The target is the preprotein translocase subunit SecB from Pseudomonadaceae, with this sequence: MNLEALQRAKDGLQIQDVFMKASSSKLAEGFDPKFDPRLESLQLELRNNPKRSYLIEGVHQGENIAIFRVEMELGARQVCPFEGEEGEEAQPDVVVQIDATFMADYVIANPELKADREALDAFAVANAGYHVWPYWREYFSSQVSRMNLPKVMLPMMQFTKASSANTAKKPE

We start from an 81-residue minibinder: HKKKPFKVTLVPAVSKSWFDPDEEGEWSEEELRDIFSDVAVEFKRKFPDDFKKYSEEEIVALLMESRRENGNNVVIELDEN

Predicted structure:
């Protein structure tokens, strides 16, 4: 991570808004979240992806306006490991899928930052997740409740490398 | 007539630029249309007087045309009148 580039972005960006663009929540056909005998063996898998970012600029009443937008793709799924005999279908069975796309909008206070791709990219990777995570935790918790699933506590936000972002601890 | 610029600067997707630092990420046409649809909504919301005669689809078409001409530095220039 380029800490100097990240610091330049942190100094020049101010959070303006966080909102949800899209979401979906699904229970698999044939899965009963109350009585399925596999409930105690469910494994939680999480995804956290700064999907894309871009600058939006215009002029209003002689004033330049510039917004840096980061799109965050967040997801959670619960899977049952396949425990059948050898020779049967071996793929894990996804029984819960909850996804959301959040947008984080930042006001650009330092005009030089608009050309600083390294700083903007470092910020999207390193910082936008912290601003979105509380909204994602709330959304996830509400969907788990509405879907009659056992309570699942998401961890506090941690930056993880790609190899660890798809692994989650079993709920206790 | 003076022209007012309305810009979208695409920052390469993190996953698309990680393997070749000298190559900017490639945006699929579907991805660009999705981005530009969101931008069109924002342009009409923030600059309603400038965009009131344009539909969202027309703004997306202008942005797509500019993308083909200007790369990641997309611009629509509108008359101030």
């Amino acid at each position: 991570m380029n800490l100097e580039a990240l610091q330049r972005a942190k100094d020049g960006l101010q959070i303006q808004d966080v909102f949800m663009k899209a979401s979906s929540s699904k229970l698999a056909e044939g899965f009963d979240p109350k009585f399925d005998p596999r409930l105690e063996s469910l494994q939680l898998e999480l995804r956290n992806n700064p999907k894309r970012s871009y600058l939006i600029e215009g002029v209003h009443q002689g004033e330049n306006i510039a917004i840096f937008r980061v799109e965050m793709e967040l997801g959670a799924r619960q899977v049952c490991p396949f425990e059948g005999e050898e020779g049967e279908e071996a793929q894990p069975d996804v029984v819960v899928q909850i996804d959301a796309t959040f947008m984080a909008d930042y006001v650009i206070a330092n005009p030089e930052l608009k050309a600083d791709r390294e700083a903007l990219d470092a910020f999207a990777v390193a910082n936008a997740g912290y601003h979105v995570w509380p909204y994602w935790r709330e959304y996830f918790s509400s969907q788990v409740s509405r879907m009659n699933l056992p309570k699942v506590m998401l961890p506090m936000m941690q930056f993880t490398k790609a190899s660890s972002a798809n692994t989650a601890k079993k709920p206790e | 007539h003076k022209k007012k610029p309305f810009k979208v600067t695409l920052v390469p997707a993190v996953s698309k630029s990680w393997f070749d630092p000298d190559e900017e990420g490639e945006w699929s046409e579907e991805e660009l249309r999705d981005i530009f649809s969101d931008v069109a909504v924002e342009f009409k919301r923030k600059f309603p007087d400038d965009f009131k005669k344009y539909s969202e689809e027309e703004i997306v078409a202008l942005l797509m045309e500019s993308r083909r001409e200007n790369g990641n530095n997309v611009v629509i220039e509108l008359d101030e009148n």

Every structure and outcome here is a computed prediction, and none has been tested at the bench.

Let's begin with P12D and D34W together. The binder's Pro12, in its first strand, only grazes target Arg117 and Asp121. Its Asp34, in the first helix, forms salt bridges with target Lys21 and Arg52, close to the like-charged Glu71. This variant ranks far lower, and we keep the starting design. No reliable bound arrangement emerges, so we can only suspect the lost salt bridges, the bulky tryptophan or the new acid near target Asp121.

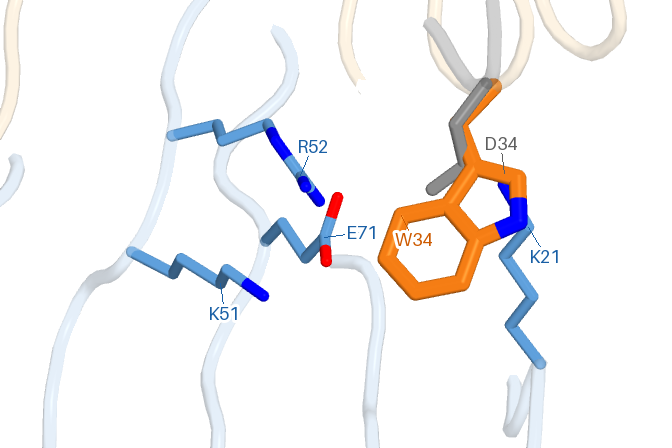
D34W near target Lys21, Arg52 and Glu71, with the old side chain gray, the new one orange and target residues blue. These views use one predicted model apiece and draw its polar contacts as dashes; only those that persist from model to model count as bonds in the text.

Next come P5H and I35Q. The binder's Pro5, in the strand, brushes target Glu57, Gly58 and Val59, while its helix residue Ile35 rests against target Arg52 and Tyr54. Computed binding goes far down, so neither substitution stays. Again the binder cannot be placed with confidence. A polar amide may suit the isoleucine's site poorly, but this pair cannot tell us.

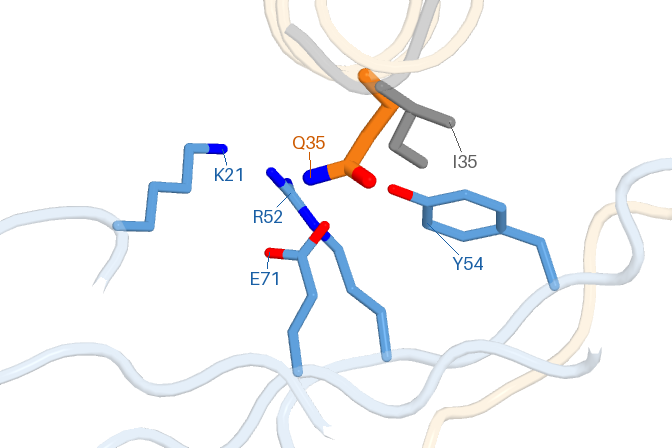
I35Q, laid onto the earlier design's pose, beside target Arg52 and Tyr54.

Now take P12R alone, replacing that proline on the fringe of target Arg117 and Asp121. The variant is predicted to bind far more tightly and becomes the running best. Arg12 makes a backbone hydrogen bond with target Ser53, bonds to the backbone of Pro50, forms a salt bridge with Asp121 and leans on Val125. Nearby, binder Val14 pairs with the backbone of target Lys51, and binder Val11 reaches target Phe68 and Leu120. Proline has no backbone NH to donate, so replacing it probably lets the binder and target strands pair further along.

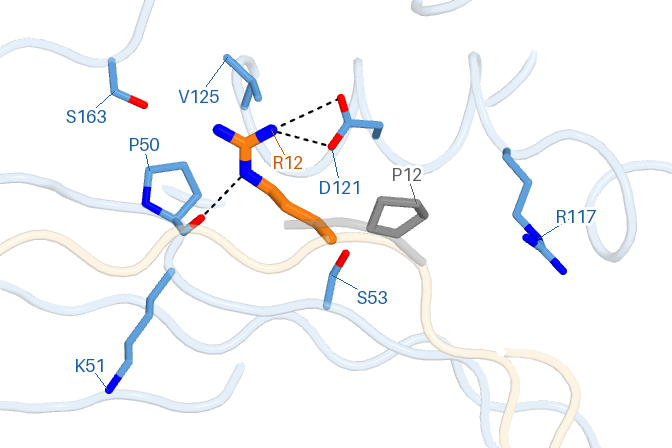
P12R among target Pro50, Ser53, Asp121 and Val125.

On that background we have F19D and I35V. The binder's Phe19, in a loop, lies against target Glu45 and Arg77, and its Ile35 against target Arg52 and Tyr54. Predicted affinity is higher, and both substitutions join the running best. Asp19 forms a salt bridge with target Arg77, and Val35 keeps the isoleucine's partners, although some strand contacts slip, including binder Val11 with target Phe68. The charge pair is a plausible reason, but we cannot divide the credit.

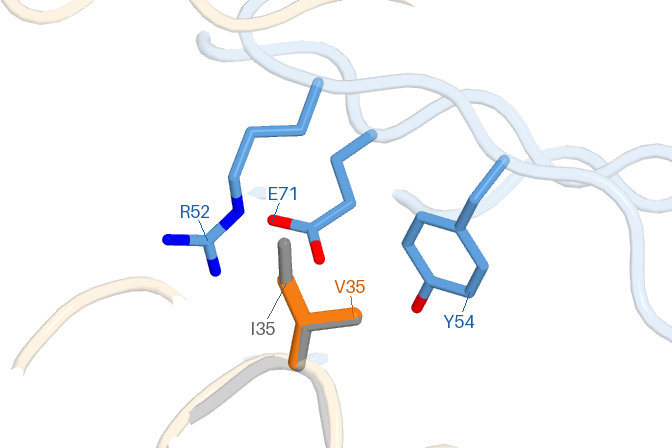
I35V beside target Arg52, Tyr54 and Glu71.

What about K16Q? The backbone of binder Lys16, a loop residue, hydrogen-bonds to target Arg47. The ranking hardly moves, and lysine stays. Gln16 touches and hydrogen-bonds to target Asn49 instead, while binder Trp18 loses its hydrogen bond to target Asp99. It looks like an even trade.

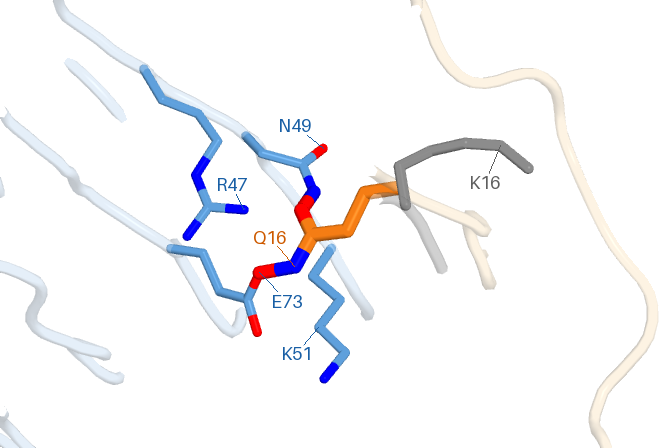
K16Q near target Arg47 and Asn49.

The next variant combines V11K and K16Y. Binder Val11 pairs with the backbone of target Ser53 and touches Asp121, and binder Lys16 has its bond to target Arg47. This one is predicted to bind far worse and is set aside. Lys11 keeps the valine's contacts, Tyr16 only skims target Arg47 and Asn49, and binder Thr9 no longer nestles against target Leu55. A charge near target Phe68 may be costly, though the tyrosine could contribute too.

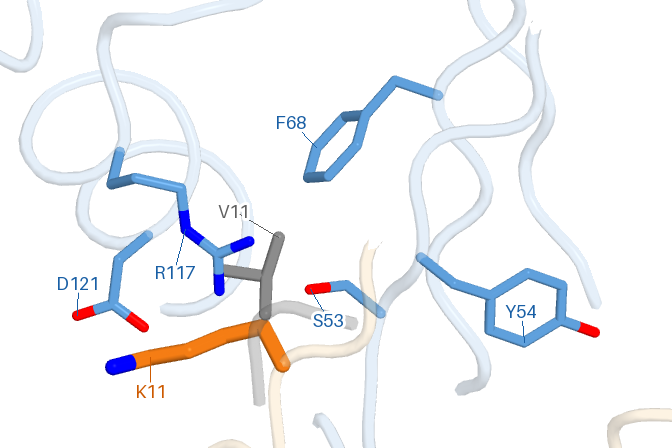
V11K among target Ser53, Phe68, Arg117 and Asp121.

With F47Y we move to the loop after the helix, where binder Phe47 covers target Gly58, Val59, His60 and Ile65. Computed binding is about level, so the running best stands. Tyr47 keeps those partners except Ile65, and binder Glu42 loses its salt bridge to target Arg69, with small gains along the strand. Either aromatic ring seems to serve.

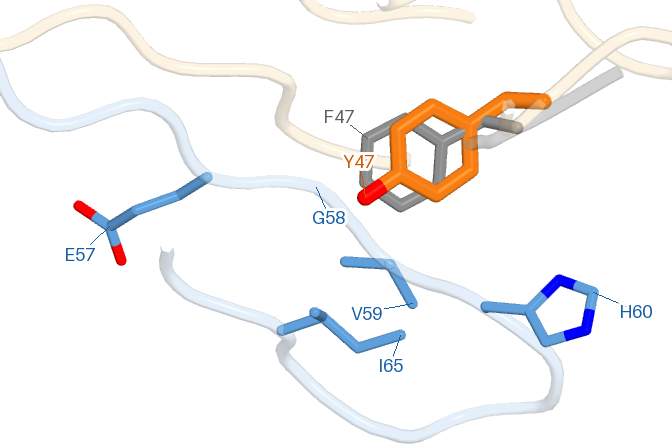
F47Y beside target Gly58, Val59, His60 and Ile65.

Back in the strand, consider K7M. Binder Lys7 lies along target Glu57, and their backbones are hydrogen-bonded. Predicted affinity is essentially unchanged, and we keep lysine. Met7 makes the same contacts, which suggests that backbone pairing matters more here than charge.

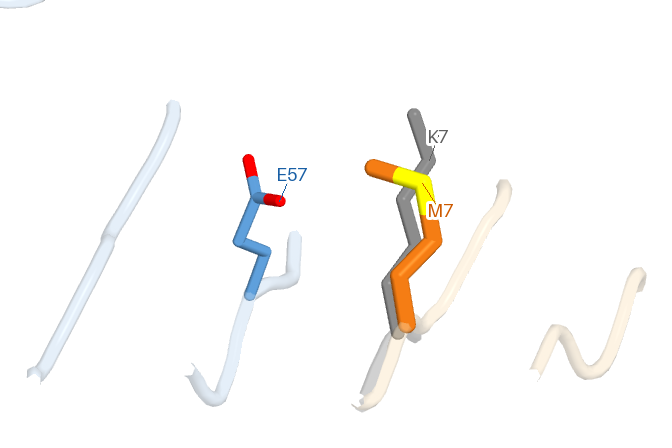
K7M next to target Glu57.

P5I and K46M both change peripheral residues. Binder Pro5 grazes target Glu57 through Val59, and binder Lys46, at the helix end, grazes target Gln16 and His60. The variant ranks alongside the running best and is not carried forward. Ile5 remains marginal, while Met46 settles against target Ile65, a nonpolar contact that apparently adds little.

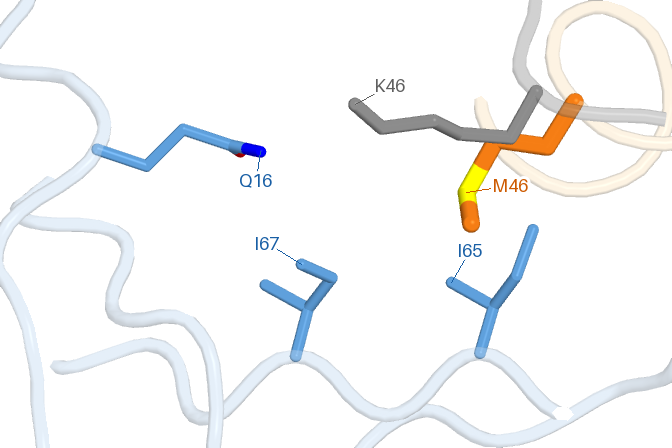
K46M near target Gln16, Ile65 and Ile67.

Now to the charges on the helix, with D34S and E42R. Binder Asp34 bridges to target Lys21 and Arg52, and binder Glu42 bridges to target Arg69 while sitting near Asp105. The variant is predicted to bind about as well, and both acids stay. Ser34 hydrogen-bonds to target Lys21. Arg42 pairs with target Asp105 and lies over Ile56 and Ile67, but now has Arg69 as a like-charged neighbor. Because the target offers both charges here, a reversal probably just exchanges partners.

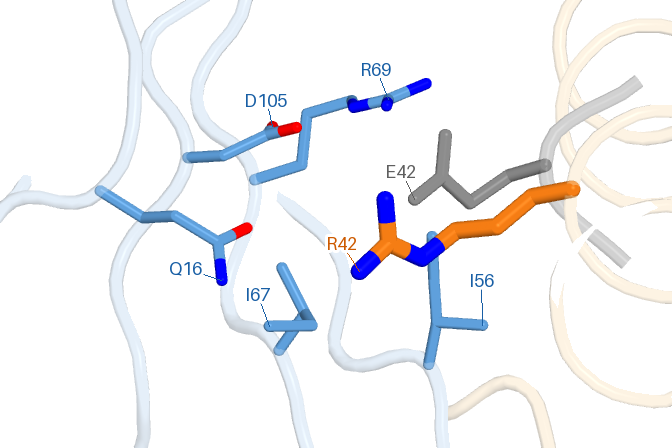
E42R among target Ile56, Ile67, Arg69 and Asp105.

Then we have L10V and A13M in the strand. Binder Leu10 lightly touches target Ser53 and Tyr54, as binder Ala13 does target Lys51 and Arg52. Computed binding holds steady, leaving the running best in place. Both new side chains remain at the edge of contact, which may be why their size matters little.

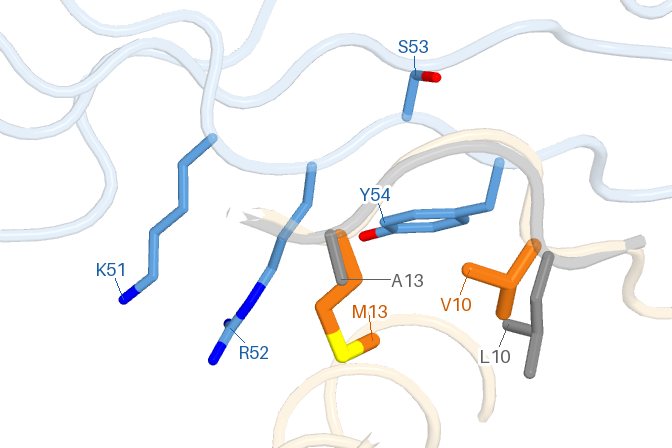
L10V and A13M along target Lys51, Arg52, Ser53 and Tyr54.

R12F replaces the binder arginine that pairs with the backbone of target Ser53 and bridges to Asp121. It ranks about the same, and arginine stays. Phe12 keeps the backbone bond and spreads over target Pro50, Arg52, Ser53, Asp121 and Ala124. So the salt bridge looks replaceable, and the earlier gain may owe most to removing proline. Aspartate also has a backbone NH, so the P12D variant presumably suffered from its charge or from the accompanying D34W.

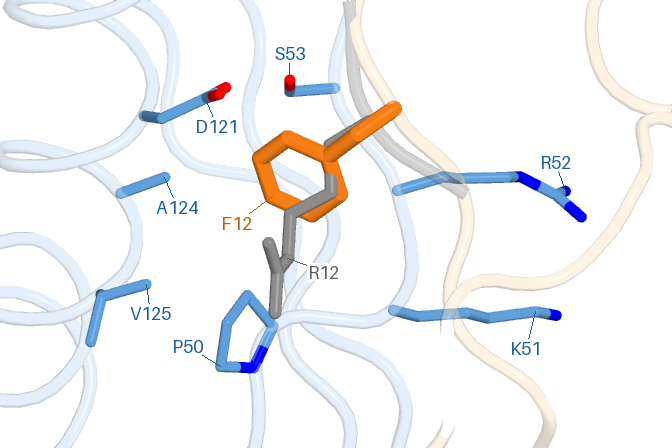
R12F among target Pro50, Arg52, Ser53, Asp121 and Ala124.

Next are L10T and V11Q. Binder Leu10 skims target Ser53 and Tyr54, while binder Val11 pairs with target Ser53 and touches Asp121. There is no real change in predicted affinity, and neither is kept. The Thr10 backbone and Gln11 both hydrogen-bond to target Arg117, and Gln11 also fits against target Ser53, Tyr54 and Leu120. Those gains may just repay the cost of taking an amide out of water.

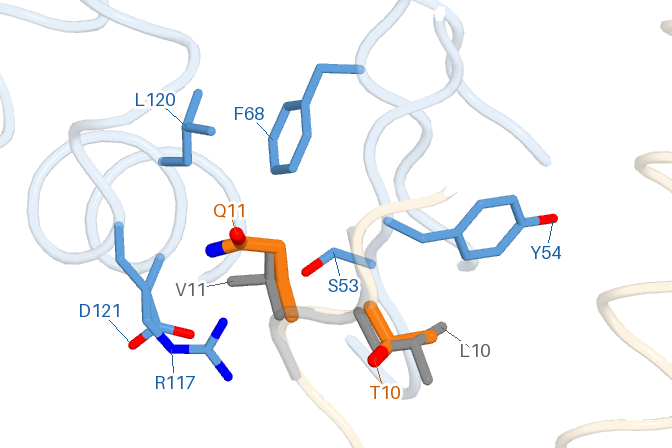
V11Q and L10T near target Ser53, Tyr54, Arg117 and Leu120.

V11L changes that same valine, with its contacts to target Ser53 and Asp121, on its own. The variant is predicted to bind better and becomes the running best. Leu11 keeps the backbone pairing, adds a backbone hydrogen bond to target Arg117, and nestles among Tyr54, Leu55, Phe68, Arg117 and Leu120. The longer nonpolar side chain likely fills this largely hydrophobic pocket better than valine, without burying a polar group as glutamine or lysine would.

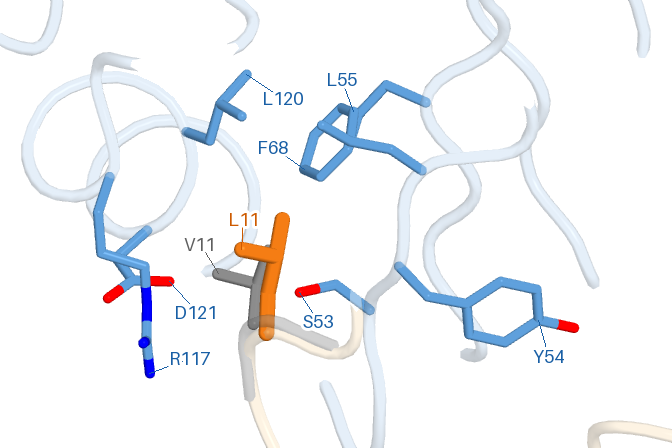
V11L among target Tyr54, Leu55, Phe68, Arg117 and Leu120.

Over in the helix, V35Q replaces the binder valine resting on target Arg52 and Tyr54. Predicted affinity is far lower, so valine stays. Gln35 touches the same residues, but binder Val39 loses contact with target Ile56. Probably the longer, polar side chain disturbs how the helix sits. This also suggests that glutamine could account for the earlier result with P5H and I35Q.

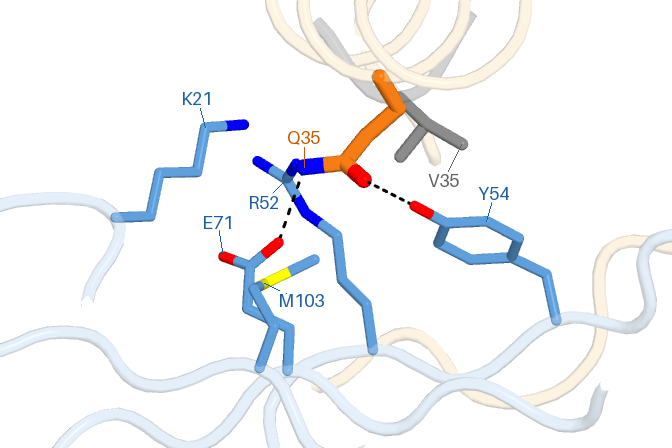
V35Q beside target Arg52, Tyr54 and Met103.

Now pair R12H with D19L. In the running best, binder Arg12 lies against target Pro50 and hydrogen-bonds to it and to Ser53, while binder Asp19 bridges to target Arg77. The variant is predicted to bind more weakly, and we drop it. His12 keeps the hydrogen bonds but not the snug fit against target Pro50, and Leu19 finds no lasting partner. The lost salt bridge is a likely cause, although histidine may share the blame.

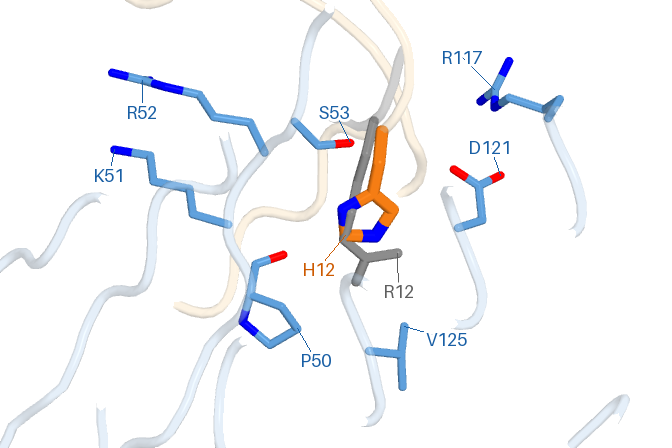
R12H near target Pro50, Ser53 and Asp121.

With K16I we return to the binder's loop lysine, which now leans on target Asn49. Computed binding stays about where it was, and the substitution is not kept. Ile16 touches target Arg47, Asn49, Lys51 and Glu73, and binder Asp22 gains a hydrogen bond to target Asn49. The contacts do not explain why this brings no benefit.

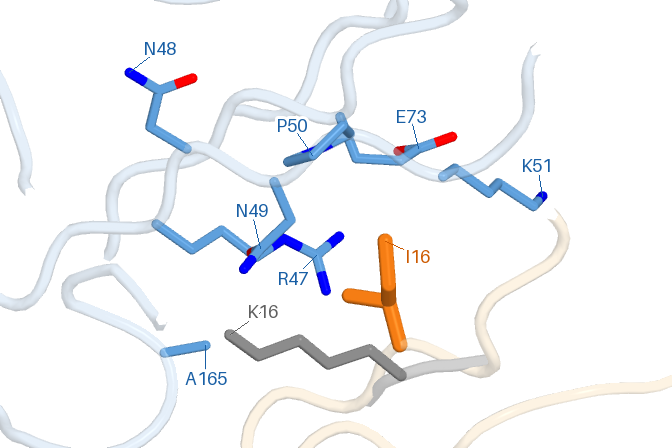
K16I among target Arg47, Asn49, Lys51 and Glu73.

The best design overall carries V11L, P12R, F19D and I35V. It ranks far higher than the start, and its interface is predicted with confidence. Here is its sequence: HKKKPFKVTLLRAVSKSWDDPDEEGEWSEEELRDVFSDVAVEFKRKFPDDFKKYSEEEIVALLMESRRENGNNVVIELDEN

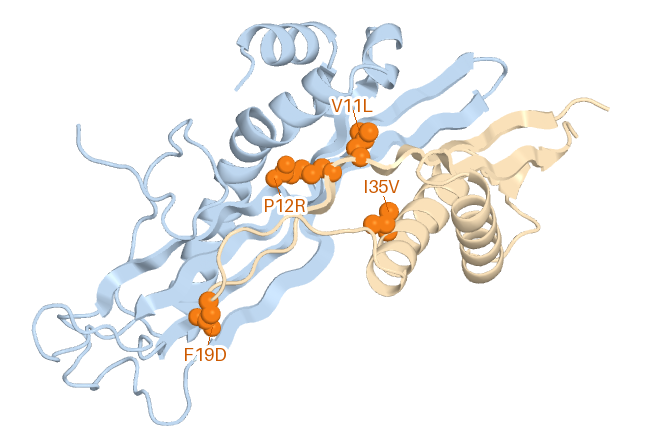
The whole final complex, with the target pale blue, the binder pale orange and side chains that differ from the start as orange spheres.

So what does SecB want from a binder? The predictions favor a strand that pairs, through binder positions 7, 9, 11, 12 and 14, with the target backbone from Lys51 to Glu57. They favor leucine at binder position 11, in the pocket by target Phe68 and Leu120, and arginine or phenylalanine at binder position 12.

On the binder's helix, they favor a compact nonpolar residue at 35 against target Arg52 and Tyr54. Binder Val39 and Phe43 continue that surface over target Ile56, and either aromatic tried at binder position 47 serves beyond it. The binder's acids at 34, 38 and 42 make salt bridges, though 34 and 42 tolerate a joint change. In the binder's loop, Trp18 makes broad contact but is never varied, and an acid at 19 facing target Arg77 appears useful, on evidence from paired substitutions only.

The predictions most clearly disfavor proline at binder position 12 and glutamine at 35. Less certainly, because each came with another substitution, they warn against lysine at 11, aspartate at 12, leucine at 19 and tryptophan at 34.